# Interface mutations in a nanobody against a Cro/C1-type helix-turn-helix protein

The target is a bacterial protein containing a Cro/C1-type helix-turn-helix DNA-binding domain. The site is mostly helical, combining a lysine-rich stretch near the N terminus with hydrophobic and aromatic side chains and adjoining loops.

Target sequence: MNKLKLKSFMVLNCDTLETLSKALGITTVTLCYKMNEYKGSEFKQSEIASIKERYNLTPKEIEEIFFN

Starting nanobody (VHH) sequence: QVQLVESGGGSVQAGGSLRLSCAASGQTFSIIVFGWFRQAPGKEREGVAALDREEGDTYYADSVKGRFTVSLDNAKNTVYLQMNSLKPEDTALYYCAALTERPLREGVFDYKYYWGQGTQVTVSA

Folding the sequences together gives this model.
């Protein structure tokens, strides 16, 4: 996944680790692990769907963030 | 640690242009994303544009896409917002923001926002 693109959308949408992690139902540490792929951590399909809806992402933007 | 100072606000007629500047100082090496935000009276603050520092990619809210351009002068640590084809609904207090990234421990980073005090943009019909 592309960490910088996700963080750029977070900035554009006024999100922090705390607000996004709360919206996803995970901890800030878990979100950090997923964004940095720490020990193979990755986003679940439900989490990707939530981020898509929250940021109104296009299919191309989803591909660029999560499937690159 | 990071200080942001906006300038370039003012009054302009609809259809006009303005260029905002945001000078960053302090520990600027930790900044990974710059952002521009705006807040009109009685409304929530909204994101306008973002620029990632490493790759220079830019991101825009739909309401400003095609009219506004964000750019960075790395040598001056200054981010710009060129605003063209201005409309009365663009009237707001505009804020610069910077997101910093610092390692805390293995796999965990600290992310912190820094904000400017804002510069007023007023667009008359």
């Amino acid at each position: 996944m592309n960490k910088l693109k996700l963080k750029s959308f977070m900035v554009l949408n006024c999100d922090t680790l705390e607000t996004l992690s709360k919206a996803l139902g995970i901890t800030t540490v878990t979100l950090c692990y997923k964004m940095n792929e720490y020990k193979g951590s990755e986003f679940k399909q439900s989490e990707i769907a939530s981020i898509k809806e929250r940021y109104n992402l296009t299919p191309k933007e989803i591909e660029e963030i999560f499937f690159n | 640690q990071v200080q942001l100072v906006e300038s370039g606000g003012g009054s302009v007629q609809a259809g006009g242009s303005l260029r905002l500047s945001c000078a960053a100082s302090g520990q600027t090496f930790s900044i990974i994303v710059f952002g521009w935000f705006r807040q009109a009276p009685g409304k929530e603050r909204e994101g306008v544009a973002a620029l990632d520092r490493e790759e220079g990619d830019t991101y825009y809210a739909d309401s400003v896409k095609g009219r506004f351009t964000v750019s960075l002068d790395n040598a001056k640590n200054t981010v710009y917002l060129q605003m063209n084809s201005l409309k009365p609904e663009d009237t707001a207090l505009y804020y610069c923001a910077a997101l910093t990234e610092r390692p805390l421990r293995e796999g965990v980073f600290d992310y912190k926002y820094y904000w400017g005090q804002g510069t007023q943009v007023t667009v008359s019909a």

Residues are numbered sequentially along each chain, not by an antibody scheme. All structures and effects described here are predictions from a structural model and have not been verified by experiment. Each round starts from the best design so far and is compared with it.

## CDR2 and its partners along the target helices

Round 1 makes Y59K in CDR2, where the tyrosine lies against target Lys5, Ser8 and Phe9. The mutant is a poorer predicted binder. Lysine reaches the same residues but brings a positive charge close to Lys5, so repulsion and loss of the ring are likely causes.

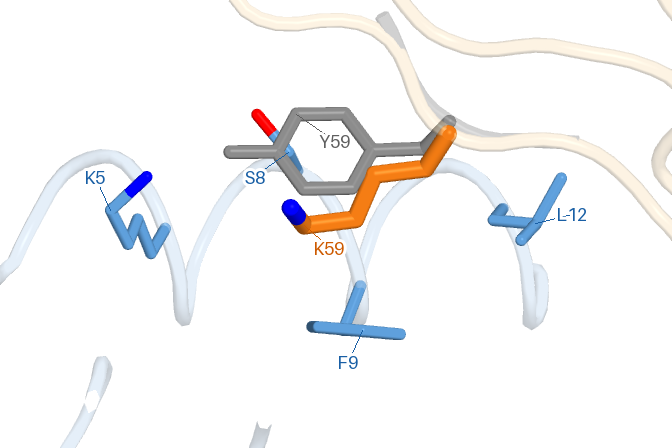
Y59K, with the old side chain in gray, the new one in orange, and target Lys5, Ser8, Phe9 and Leu12 in blue. These views use one predicted model apiece and draw its polar contacts as dashes; the text counts only contacts that most of the models share.

Round 2 replaces the same tyrosine through Y59R. This is also expected to hurt. Arginine keeps only the packing against target Phe9 and again sits near Lys5, which suggests that the position is ill suited to a cation.

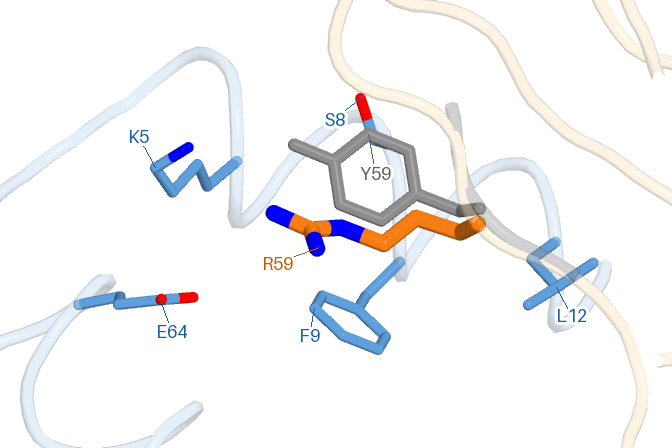
Y59R with target Lys5, Ser8, Phe9, Leu12 and Glu64.

Round 3 combines D57L+E106R+F109Y. In CDR2, Asp57 forms a salt bridge with target Lys5; in CDR3, Glu106 contacts and hydrogen-bonds to target Tyr38, while Phe109 rests on target Cys32 and Asn36. The combination is predicted to impair binding. Leu57 only grazes Lys5, Arg106 meets Tyr38 without the hydrogen bond, and Tyr109 retains its neighbors. The lost polar interactions may be responsible, although no mutation is isolated.

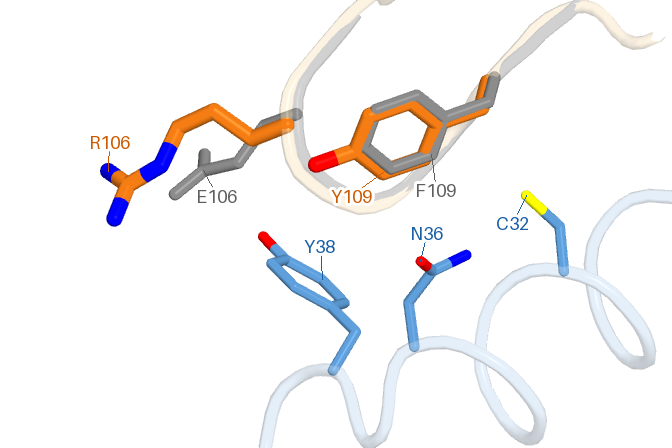
F109Y and E106R with target Cys32, Asn36 and Tyr38.

## The patch around target Val11 and its flanks

Round 4 introduces V33S in CDR1, at a valine that touches target Ser8 and Val11. It is predicted to be strongly deleterious. Serine scarcely reaches Val11, and a new contact between binder Ala50 and Val11 does not compensate. A small hydroxyl side chain probably covers this nonpolar surface poorly.

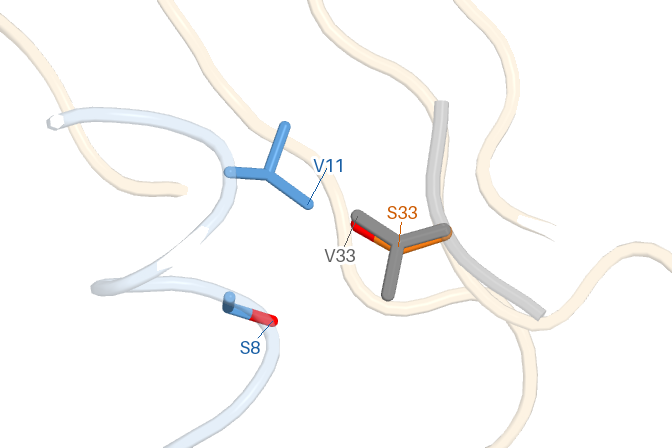
V33S with target Ser8 and Val11.

Round 5 tests G107F in CDR3, where glycine makes only marginal contact with target Cys32, Tyr33, Asn36 and Tyr38. The mutation is predicted to be about neutral and is not kept. Phe107 lies against both tyrosines and its backbone hydrogen-bonds to Asn36. However, binder Glu106 loses its hold on Tyr38 and binder Glu101 its salt bridge to target Lys3, so gains and losses may cancel.

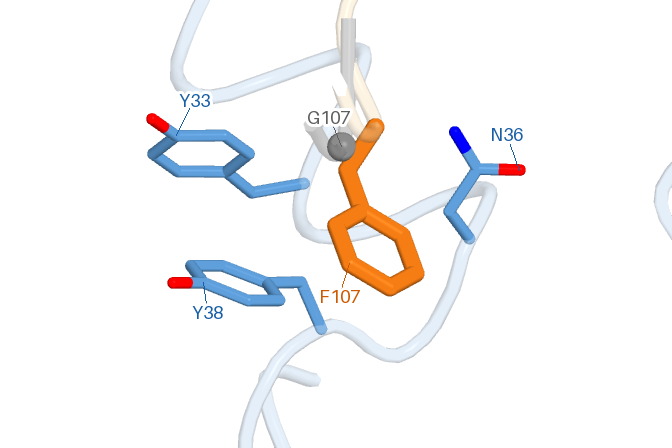
G107F with target Tyr33, Asn36 and Tyr38.

Round 6 applies A50L+L99Y+Y113T. Ala50 of CDR2 brushes target Ser8, Val11 and Leu12. In CDR3, Leu99 contacts Val11, while Tyr113 lies on target Val11 and Thr16 and hydrogen-bonds to the backbone of target Asp15. The result is a much poorer predicted binder. No reliable arrangement of the complex emerges, so contacts cannot explain the loss, though all three mutations reshape the surface facing Val11.

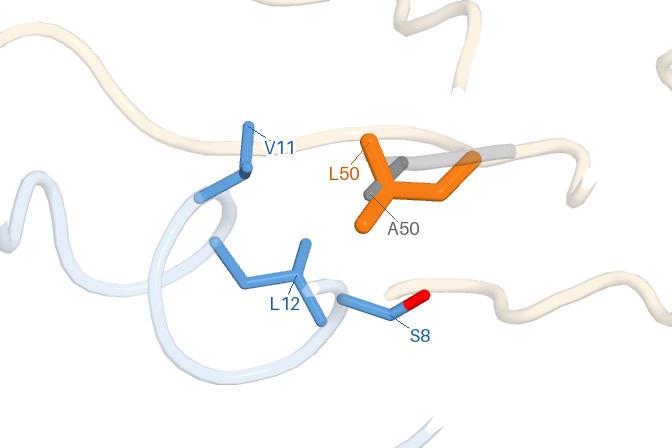
A50L with target Ser8, Val11 and Leu12.

Round 7 exchanges three tyrosines through Y59H+Y111R+Y113I. Binder Tyr59 and Tyr113 make the contacts described above, and Tyr111 of CDR3 sits against target Lys7 and Leu17. The set is expected to hurt severely. The nanobody cannot be placed with confidence; lost aromatic surface and an arginine near Lys7 are possible causes that cannot be separated.

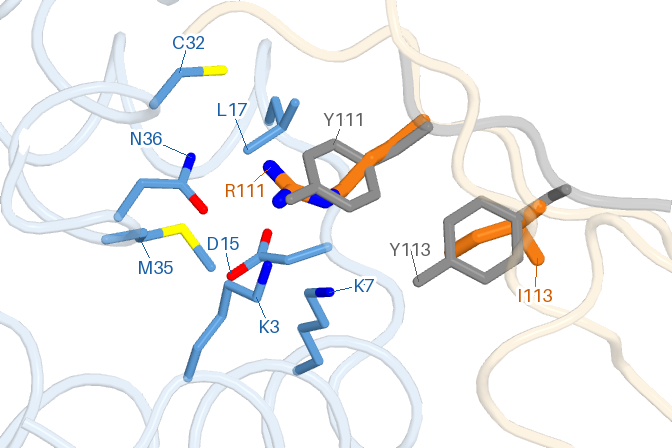
Y111R and Y113I with target residues including Lys7, Asp15 and Leu17.

Round 8 makes Y113W alone, altering the residue that spans target Val11, Asp15 and Thr16. It is predicted to impair binding greatly. Tryptophan still touches Val11 but loses Thr16 and the hydrogen bond to the Asp15 backbone. Aromatic character alone appears insufficient, and the shape and hydroxyl of tyrosine probably matter.

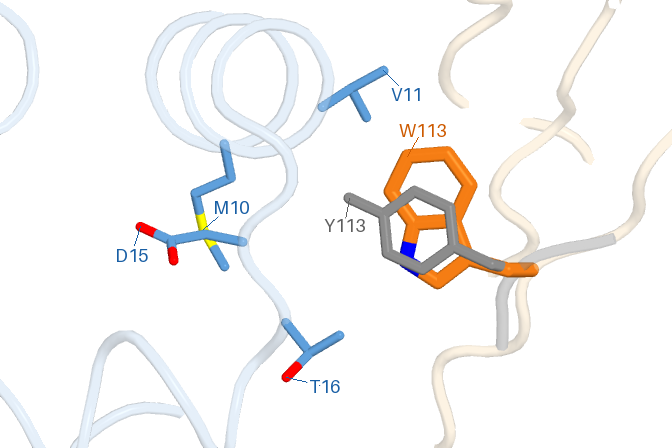
Y113W with target Met10, Val11, Asp15 and Thr16.

Round 9 combines V33L+D57S+Y59H, replacing the valine on target Ser8 and Val11, the aspartate paired with target Lys5, and the tyrosine over target Lys5, Ser8 and Phe9. This design is a far poorer predicted binder. Leu33 meets target Lys7 and Ser8, Ser57 has no lasting contact, and His59 keeps only Ser8 and Phe9. Binder Ala50 gains target Leu12, but binder Leu99 leaves Val11. Reduced coverage of Val11 and Lys5 plausibly underlies the joint effect.

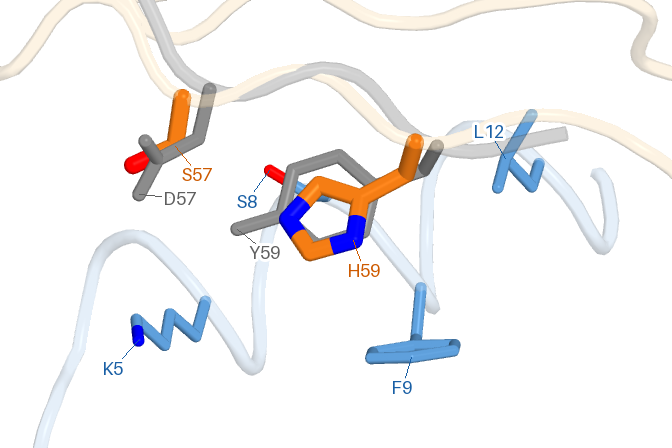
Y59H and D57S with target Lys5, Ser8, Phe9 and Leu12.

## Contacts along CDR3

Round 10 tests Y113S, again at the tyrosine on target Val11, Asp15 and Thr16. The mutation is predicted to be deleterious. Serine makes no persistent contact, and binder Phe109 loses target Cys32. The hydroxyl is presumably too close to the backbone to stand in for that of tyrosine. The contacts do not explain why serine costs less than tryptophan.

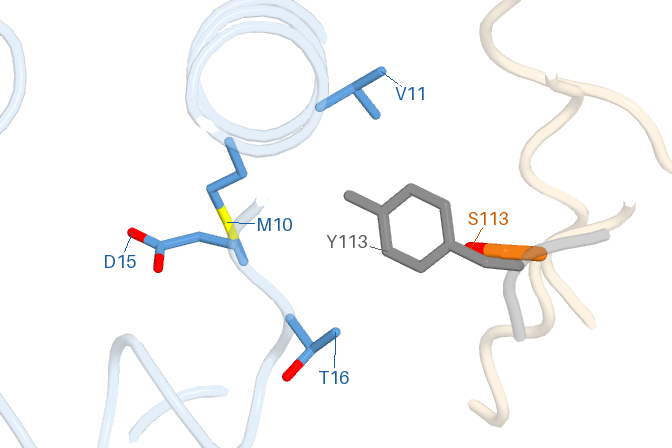
Y113S with target Met10, Val11, Asp15 and Thr16.

Round 11 introduces E101F at a glutamate that forms a salt bridge with target Lys3. It is expected to hurt greatly. The model settles on no dependable binding geometry, so the new contacts are unknown. A reasonable inference is that this basic region favors a carboxylate over a bulky, uncharged ring.

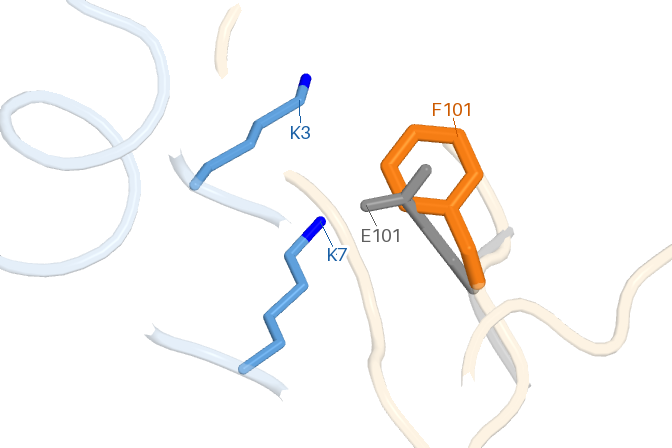
E101F with target Lys3 and Lys7.

Round 12 applies V108T+Y111K+Y113N. Binder Val108 leans on target Tyr33, Tyr111 on target Lys7 and Leu17, and Tyr113 on the target's Val11 patch. Together the mutations are predicted to be strongly deleterious. The placement of the nanobody is again uncertain. Polar replacements may give up too much hydrophobic packing, and Lys111 could repel Lys7.

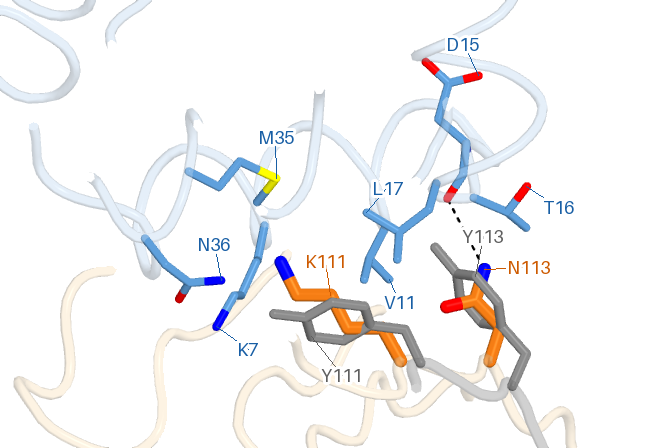
Y111K and Y113N with target residues including Lys7, Val11, Asp15, Thr16 and Leu17.

Round 13 makes V108A, at the valine beside target Tyr33. The variant is a poorer predicted binder, and the starting sequence remains the best design so far. Alanine only skims target Cys32 and Tyr33, suggesting that the methyl groups of valine supply useful contact with the ring.

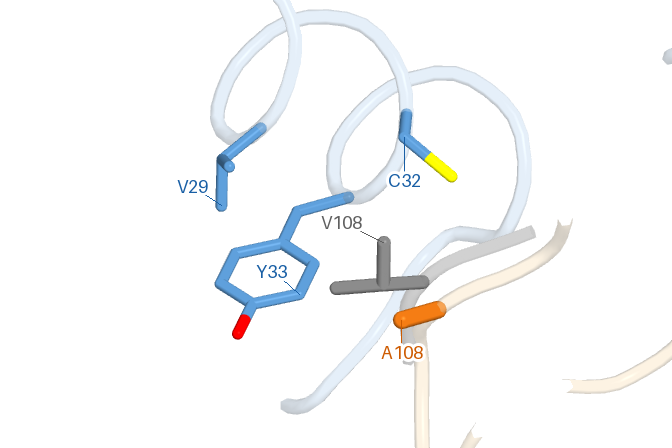
V108A with target Val29, Cys32 and Tyr33.

## The surface from target Lys7 to Tyr38

Round 14 tests I32D in CDR1, where isoleucine has little contact with target Leu4 and Lys7. The mutation is predicted to improve binding and is carried forward. Asp32 forms a salt bridge with Lys7. Elsewhere, binder Glu55 gains contact with target Leu4, binder Phe109 reaches target Lys3, and the backbone of binder Gly107 hydrogen-bonds to target Asn36. The benefit probably comes from exchanging an underused hydrophobic group for a complementary charge.

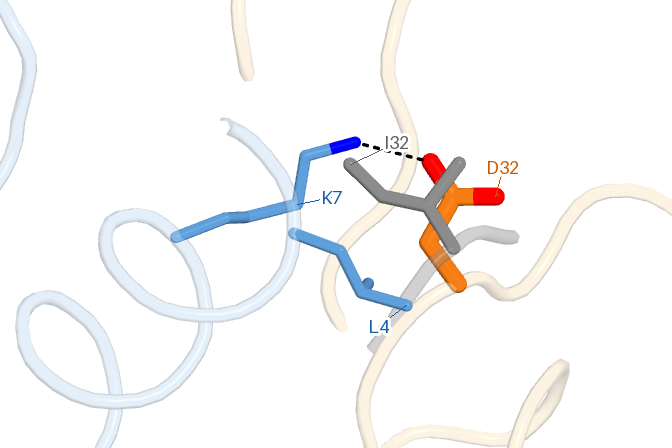
I32D with target Leu4 and Lys7.

Round 15 adds E106P+D110S+Y111L in CDR3. In the best design so far, Glu106 rests on target Tyr38, Asp110 lightly touches target Leu17, and Tyr111 contacts target Lys7, Met10, Leu17 and Met35. The combination is a better predicted binder, and all three mutations are kept. Pro106 stays on Tyr38, Ser110 remains peripheral, and Leu111 retains Lys7 and Leu17. Binder Asp32 gains packing against Lys7, and binder Tyr113 against target Thr16. Proline may stiffen the loop and leucine may let its neighbors settle closer, but no single mutation can be credited.

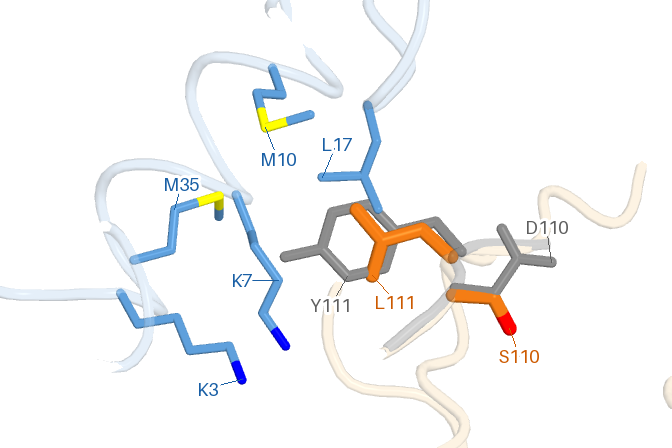
Y111L and D110S with target Lys3, Lys7, Met10, Leu17 and Met35.

Round 16 introduces G107V, at the glycine whose backbone now hydrogen-bonds to target Asn36. It is predicted to impair binding and is discarded. Valine preserves that bond and touches target Tyr33, Asn36 and Tyr38, while binder Leu111 gains target Met10. However, binder Pro106 loses Tyr38 and binder Val108 loses Tyr33. As with phenylalanine, a side chain here seems to gain contacts at its neighbors' expense.

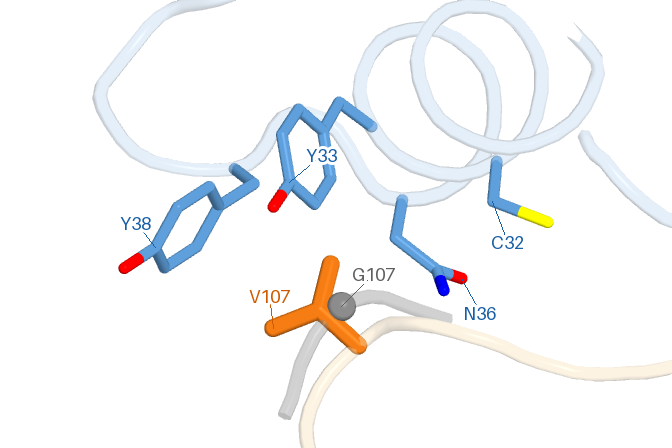
G107V with target Cys32, Tyr33, Asn36 and Tyr38.

## The whole interface

The best design overall comes from round 15 and carries I32D+E106P+D110S+Y111L. It is a far better predicted binder than the starting nanobody, and its interface is modelled with confidence.

Final sequence: QVQLVESGGGSVQAGGSLRLSCAASGQTFSIDVFGWFRQAPGKEREGVAALDREEGDTYYADSVKGRFTVSLDNAKNTVYLQMNSLKPEDTALYYCAALTERPLRPGVFSLKYYWGQGTQVTVSA

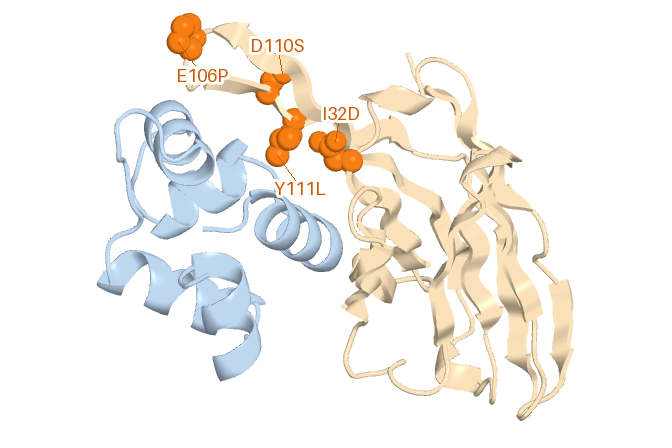
The final complex, with the target in pale blue, the nanobody in pale orange and the side chains that differ from the start as orange spheres.

The predictions favor acidic residues opposite the target's lysines: binder Asp32 at Lys7, Asp57 at Lys5, and Glu101 at both Lys3 and Lys7. They also favor a nonpolar enclosure for target Val11, formed by binder Val33, Leu99, Tyr113 and the untested framework residue Phe37. Tyrosine is preferred at binder position 113, where it also bonds to the target backbone, and at 59, over target Ser8 and Phe9. In CDR3, the favored arrangement sets Pro106 on target Tyr38, Val108 on target Tyr33, Phe109 by target Cys32 and Asn36, and Leu111 against target Lys7 and Leu17.

The predictions argue against a positive charge at binder position 59, replacing the acid at 101 with a ring, or trimming the valines at 33 and 108. Neither a larger nor a smaller residue substitutes for Tyr113, and added bulk at Gly107 brings no predicted gain.